Mutating a minibinder against hydrogenase 2 maturation protease

The target was hydrogenase 2 maturation protease: MVNLEKVLVLGIGNYLMGDEGVGVHCIHKLKKIKLPDNVEVVDGGTGGFHLLSYLSDNKIIIMIDATMDGKEEGQVCVIQPKFASDFPRALSAHDIGLRDLVESAVITGKLPKIYLIVISISSVQNMEINLSLKVNNSIPVVIDKVKEIIEFIHNSAG

The starting minibinder was: MRPKSLKELLRLFAAFAREHGVTGVDPDTVTIEEALELLEDDDFNLPFSARRMLYDFLREFQA

Co-folded model of the target and the binder:
């Protein structure tokens, strides 16, 4: 019997702020999809103090967040940060202290394995219910990336 | 970011209700109490974090 390591899929974002909520939109879709029993899907919202708990309580995290990195809207990238400096500065999670928490976790040797899926967005100035077309069209791509990472993790289990 | 007025909040709420299949919410007539009751309804299928933020905003204007 293969014992699968628990995987947390964590979406970060503000659902009330248009494209800034794309991480939460992805989580909402993922909760309706059958995933392996070792995978937990969590709506992290804007993170806040809960981010510490997610980092400390999990060994493997697939994190989904928006970034204002100047790339074309809806572009999806996956990175595997090992240090705080590996996290894009323009993530929405950055404003809630992610860097400091990651630095602490690295120093103590307790940083989880993180697969960070970022979606490029433009700045959102007003509350907005809708995603832009390009960002909305990124959701299936993000879901495919989540499934690919889960498969990769499973195939790497020895 | 927070809504600038109750009117803006209720317009946002009604737009989310419509987008999620909950019809009949009029932003000009719906009360805070009615909006809070709708947020507790399982048929209003918002992501947890969105439900929490809307709930908190509505409670702030209830005072």
């Amino acid at each position: 019997m293969v014992n699968l390591e628990k995987v947390l899929v964590l979406g970060i974002g503000n659902y009330l702020m248009g494209d800034e909520g794309v991480g939460v939109h992805c989580i909402h879709k993922l909760k309706k999809i059958k995933l392996p029993d070792n995978v937990e899907v969590v709506d992290g919202g804007t993170g806040g103090f809960h981010l510490l708990s997610y980092l400390s309580d999990n060994k493997i995290i697939i994190m989904i967040d928006a970034t204002m990195d100047g790339k074309e809207e809806g572009q999806v990238c996956v990175i595997q940060p090992k240090f705080a400096s590996d996290f894009p500065r323009a993530l929405s999670a950055h404003d809630i202290g992610l860097r400091d928490l990651v630095e602490s976790a690295v120093i103590t040797g307790k940083l989880p394995k993180i697969y960070l899926i970022v979606i490029s967005i433009s700045s959102v100035q007003n509350m907005e219910i809708n995603l832009s077309l390009k960002v909305n069209n990124s959701i299936p791509v993000v879901i495919d990336k989540v499934k690919e990472i889960i498969e990769f993790i499973h195939n790497s289990a020895g | 970011m927070r809504p600038k007025s109750l009117k803006e909040l209720l317009r946002l709420f009604a737009a989310f209700a419509r987008e999620h299949g909950v019809t009949g919410v009029d932003p000009d007539t719906v009360t805070i109490e009615e909006a809070l009751e709708l947020l507790e309804d399982d048929d209003f299928n918002l992501p947890f974090s969105a439900r929490r933020m809307l709930y908190d905003f509505l409670r702030e204007f209830q005072a």

All structures and outcomes described here were predicted by computer, and none was measured.

Trial 1 changed phenylalanine 16 to alanine in the binder's first helix and gave a large predicted gain. The phenylalanine ring had rested against the target's Tyr15, Leu16 and Ile129, whereas alanine touched only Ile129. Nearby, binder Arg11 gained a hydrogen bond to the backbone of target Met127, and binder Leu12 reached target Glu128. The bulky ring may have kept the helix from settling against the target. This variant became the working design.

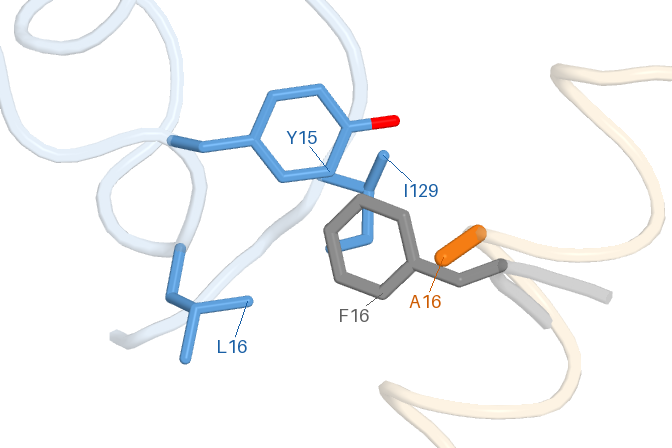
Binder phenylalanine 16 (gray) to alanine (orange), with target Tyr15, Leu16 and Ile129 in blue. Here and below, any dashes link polar atoms that lie close in one sampled model; the description keeps to bonds found in a majority of the models.

Trial 2 combined arginine 11 to tryptophan with serine 49 to histidine, and scored far below the working design. Tryptophan lost the bond to target Met127 and found no lasting replacement. Ser49, in the binder's third helix, had bonded to target Asp43 through both backbone and side chain. Histidine bonded instead to the backbone of target Gly13 and Tyr15, and binder Phe48 also lost its bond to Asp43. A small polar residue probably suits that spot, though either mutation could have caused the loss.

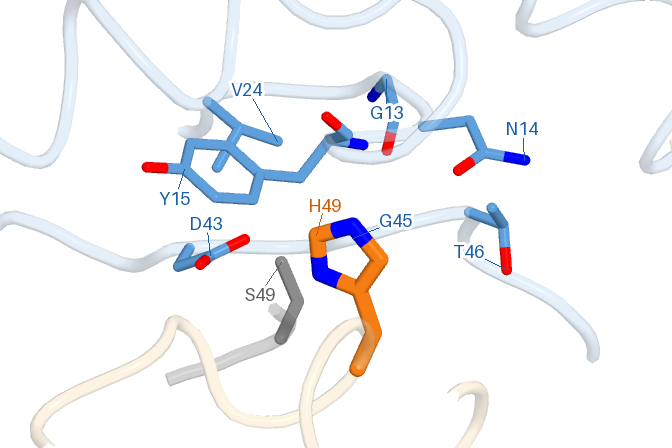
Binder serine 49 to histidine, with target Gly13, Tyr15, Val24, Asp43 and Gly45.

Trial 3, glutamate 19 to lysine, came out ahead in the prediction. From the first helix, glutamate had only grazed the target's Tyr15, Ile129 and Asn130, while lysine lay against target His25. Its long, flexible chain may simply have reached a better resting place. The mutation was carried forward.

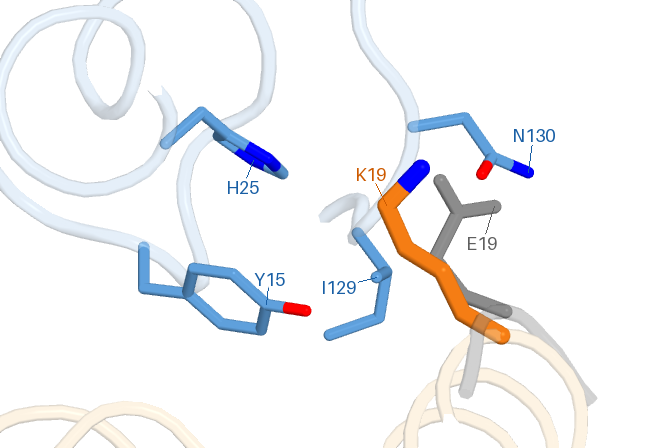
Binder glutamate 19 to lysine, with target Tyr15, His25, Ile129 and Asn130.

Trial 4 paired arginine 11 to methionine with phenylalanine 57 to tryptophan, and the variant was predicted to bind more weakly. In the third helix, the larger ring kept its contact with target Leu16 and added Met127. Methionine, whose side chain cannot donate a hydrogen bond, lost arginine's link to the target backbone. That may have outweighed the extra packing, but the two effects were not separated.

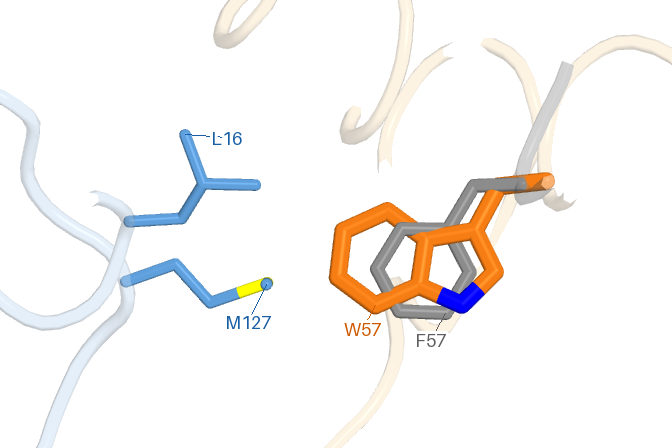
Binder phenylalanine 57 to tryptophan, with target Leu16 and Met127.

In trial 5, lysine 19 to tyrosine and methionine 53 to threonine brought a large predicted loss. Tyrosine kept target His25 and added Ile129 and Asn130. However, Met53 in the binder's third helix had stretched across the target's Asn14, Tyr15 and Leu16, and the short, polar threonine hardly reached Leu16. Uncovering that loop is a plausible cause, although the tyrosine may have contributed.

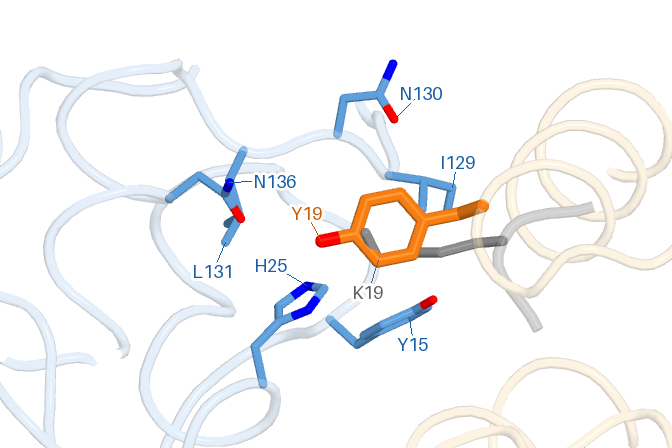
Binder lysine 19 to tyrosine, with target Tyr15, His25, Ile129 and Asn130.

Trial 6 changed proline 47 to histidine and fell far behind in the prediction. This proline, in the loop before the binder's third helix, had nestled among the target's Tyr15, Val24 and His28. With histidine, the binder could not be placed reliably, so there were no new contacts to interpret. Proline's compact ring probably both fits the site and stiffens the loop.

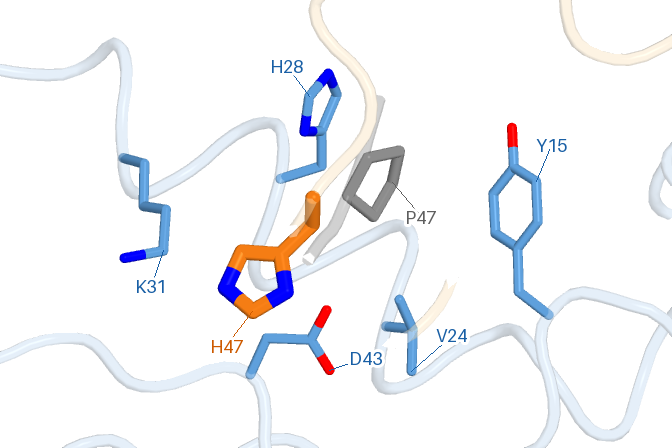
Binder proline 47 to histidine, overlaid on the earlier design's pose, with target Tyr15, Val24 and His28.

Trial 7, phenylalanine 57 to isoleucine, scored below the working design. The aromatic ring had leaned on target Leu16, which the shorter, branched isoleucine only brushed. Binder Arg11 also lost its hydrogen bond to target Met127. Being hydrophobic was apparently not enough here without the reach of the ring.

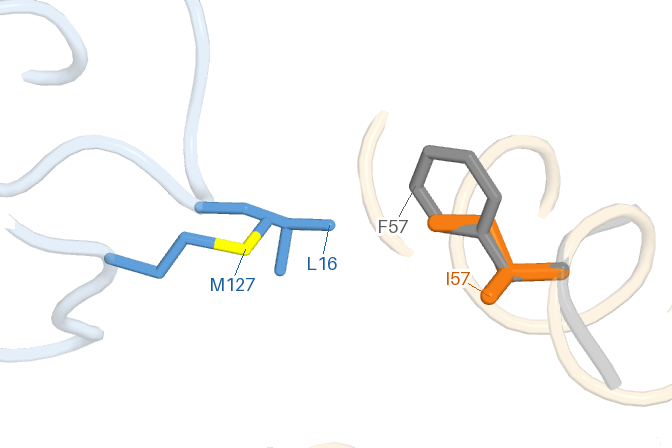
Binder phenylalanine 57 to isoleucine, with target Leu16 and Met127.

Trial 8 changed leucine 12 to valine and left the prediction about level. This first-helix leucine had contacted the target's Met127, Glu128 and Ile129. Valine kept the hydrophobic partners, Met127 and Ile129, which may explain why it was tolerated. The working design retained leucine.

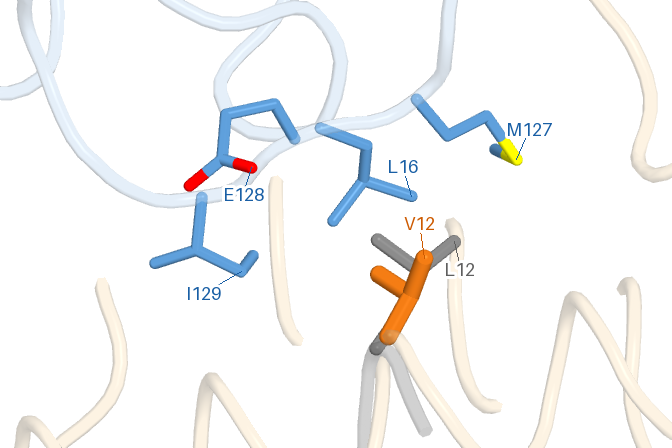
Binder leucine 12 to valine, with target Leu16, Met127, Glu128 and Ile129.

Trial 9 introduced asparagine 45 to aspartate and leucine 54 to phenylalanine, and the variant was predicted to bind more tightly. In the binder's loop, aspartate preserved asparagine's backbone hydrogen bond to target His28, added a side-chain bond to it, and formed a salt bridge with the positively charged target Lys32. In the third helix, phenylalanine sat against target Leu16 as leucine had. Binder Leu46 and Phe48 also gained packing against target Tyr15 and Asp43, respectively. The charge pairing is an attractive explanation, but neither mutation was tested alone. Both entered the working design.

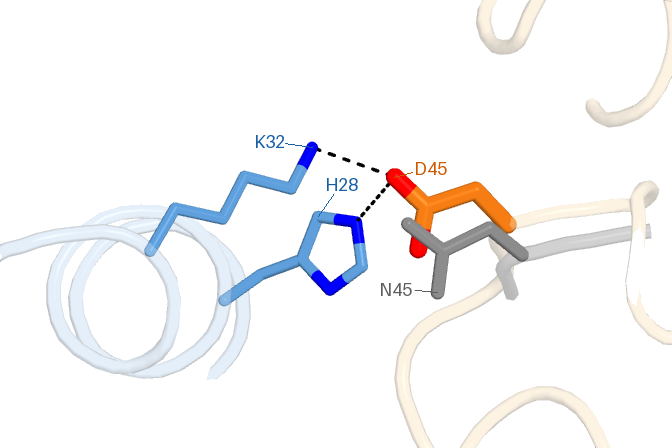
Binder asparagine 45 to aspartate, with target His28 and Lys32.

Trial 10, arginine 2 to glutamine, made no appreciable difference to the prediction and was not kept. Both side chains, in the binder's opening loop, merely skimmed target Met127, so there seemed little to gain or lose.

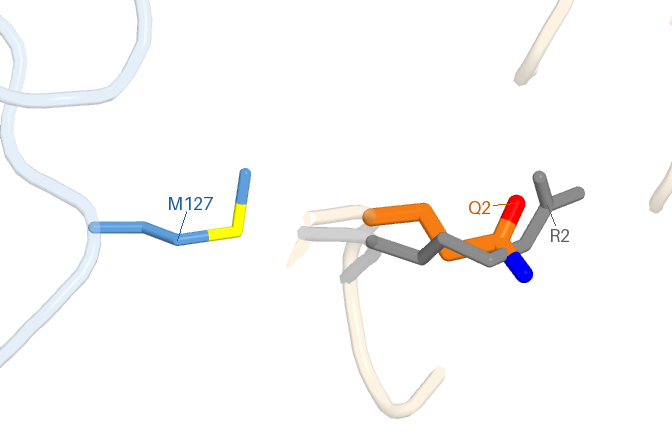
Binder arginine 2 to glutamine, with target Met127.

Trial 11 combined aspartate 45 to proline with phenylalanine 54 to tryptophan, for a large predicted loss. No dependable arrangement of the complex emerged. Proline lacks the carboxylate that had engaged target His28 and Lys32, and it restricts the backbone, while tryptophan may have been too large beside target Leu16. Either could have been responsible.

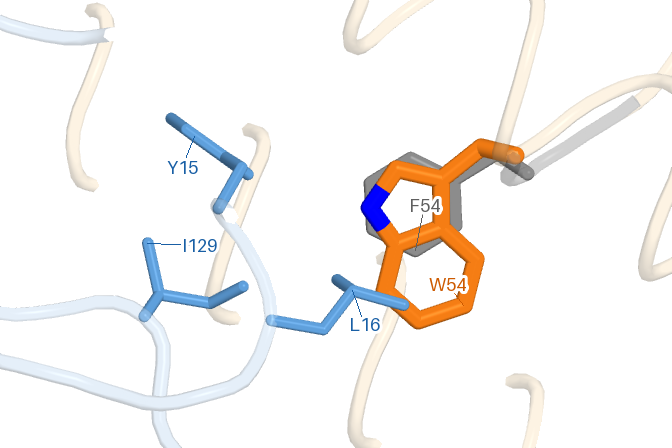
Binder phenylalanine 54 to tryptophan, overlaid on the earlier design's pose, with target Tyr15, Leu16 and Ile129.

With proline 3 to alanine, trial 12 came out behind in the prediction. Proline had rested on target Met127, and alanine scarcely met it. The ring probably supplied useful nonpolar surface and may also have steadied the binder's opening loop.

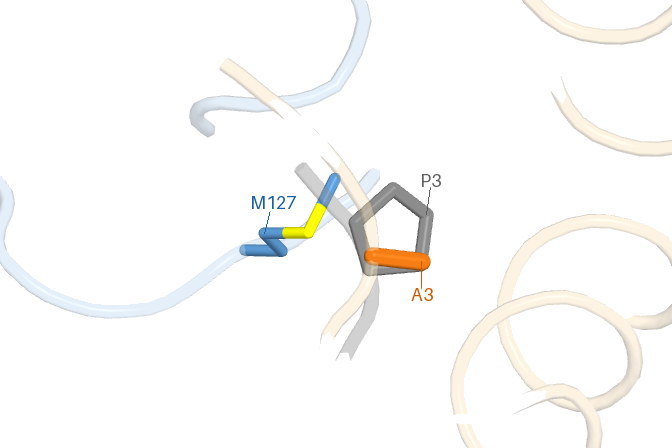
Binder proline 3 to alanine, with target Met127.

Trial 13 changed glutamate 8 to methionine and histidine 20 to valine, both in the first helix, and scored on a par with the working design. Position 8 remained at the fringe of target Met127. Valine gave up histidine's hydrogen bond to target Tyr15, while binder Met53 and Phe54 picked up target Asn14 and Ile129, respectively. The bond may have been worth little, or the new packing may have offset it. Neither mutation was kept.

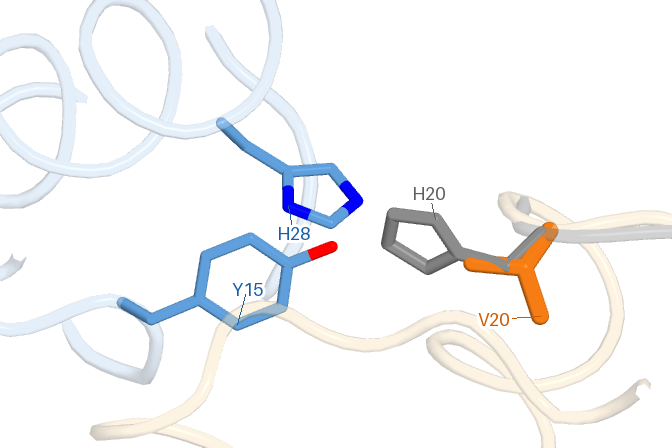
Binder histidine 20 to valine, with target Tyr15 and His28.

Trial 14, arginine 52 to glutamate, was neutral in the prediction and was set aside. Neither residue at this third-helix position made lasting contact with the target, which probably explains why even a charge reversal mattered so little.

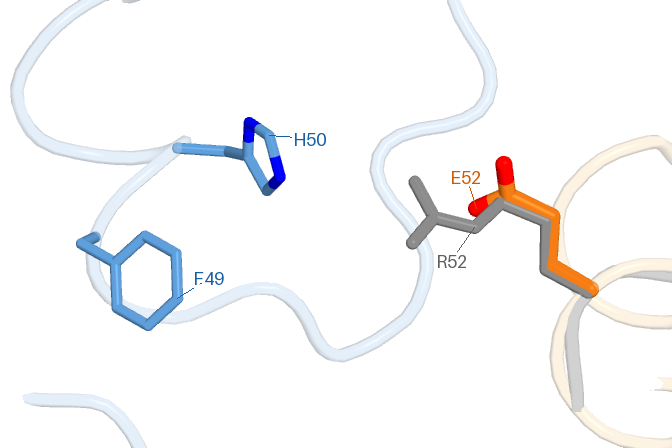
Binder arginine 52 to glutamate, with target Phe49 and His50.

Trial 15 paired alanine 16 to leucine with lysine 19 to glutamine, and the variant was predicted to bind much more weakly. Alanine by then touched both Tyr15 and Ile129 of the target, but leucine kept only Ile129. Glutamine left target His25 to meet Ile129 and bond to Asn130. Binder His20 and Leu46 both lost hold of target Tyr15. Crowding at position 16 would agree with trial 1, though the loss of lysine may also have counted.

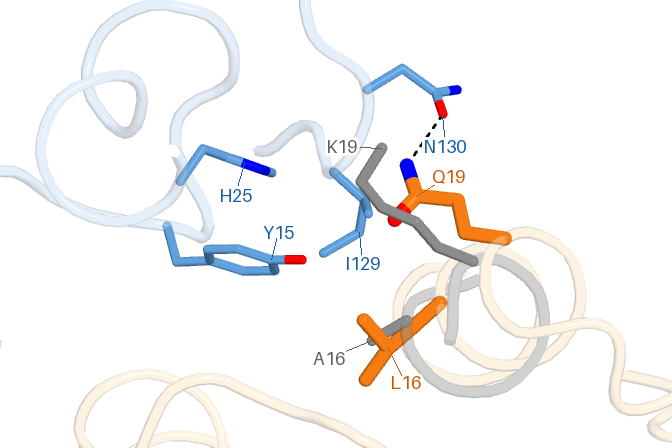
Binder alanine 16 to leucine and lysine 19 to glutamine, with target Tyr15, His25, Ile129 and Asn130.

Trial 16 changed proline 47 to tyrosine and scored far below the working design. Proline's fit against target Tyr15, Val24 and His28 gave way to a complex too uncertain to read. As with histidine, the result suggested that a large aromatic side chain cannot stand in for the small, rigid ring.

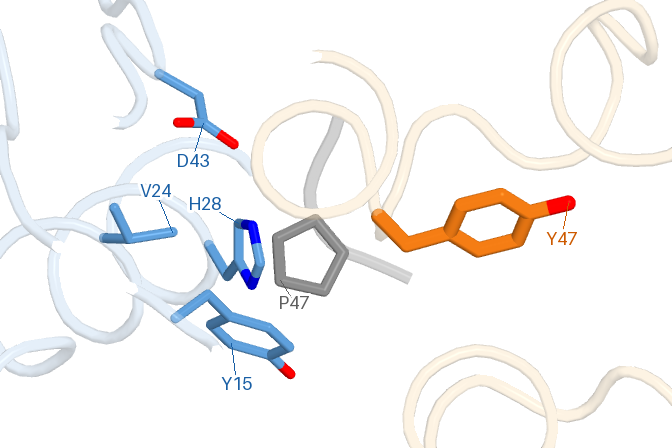
Binder proline 47 to tyrosine, with target Tyr15, Val24, His28 and Asp43.

In trial 17, arginine 52 to valine left the prediction essentially unchanged and was not adopted. Valine, like arginine, had no stable partner on the target. Binder Phe48 lost its packing against target Asp43 at no evident cost.

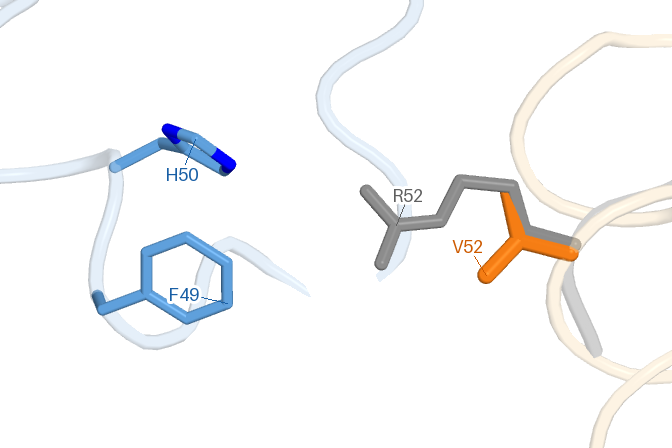
Binder arginine 52 to valine, with target Phe49 and His50.

The best design overall was the one from trial 9, which scored far above the start in the prediction. It carried phenylalanine 16 to alanine, glutamate 19 to lysine, asparagine 45 to aspartate and leucine 54 to phenylalanine, and its interface was modelled with confidence.

Its sequence was: MRPKSLKELLRLFAAAARKHGVTGVDPDTVTIEEALELLEDDDFDLPFSARRMFYDFLREFQA

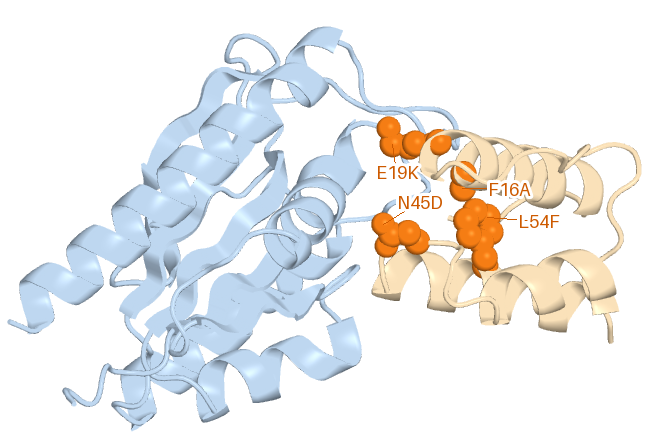
The whole final complex, with the target in pale blue, the binder in pale orange and side chains that differ from the start as orange spheres.

Against this target, the predictions favored a binder loop with proline at 47, seated among target Tyr15, Val24 and His28. Beside it, they favored aspartate at 45 facing target His28 and Lys32, and serine at 49 bonding to target Asp43, though both were tested only in paired mutations. On the first helix, they preferred a small residue at 16 and lysine at 19, with either leucine or valine at 12. Hydrophobic packing completed the interface, with binder Met53, Phe54 and Phe57 around target Leu16, and binder Pro3 on target Met127.

Binder positions 2, 8, 20 and 52 tolerated the changes tried. Both variants that replaced binder Arg11 fell behind, but each had a second mutation, and its hydrogen bond was not a steady part of the final interface. The predictions argued against bulk at 16, replacing the proline at 3 or 47, and shortening the side chain at 57 or, less certainly, at 53.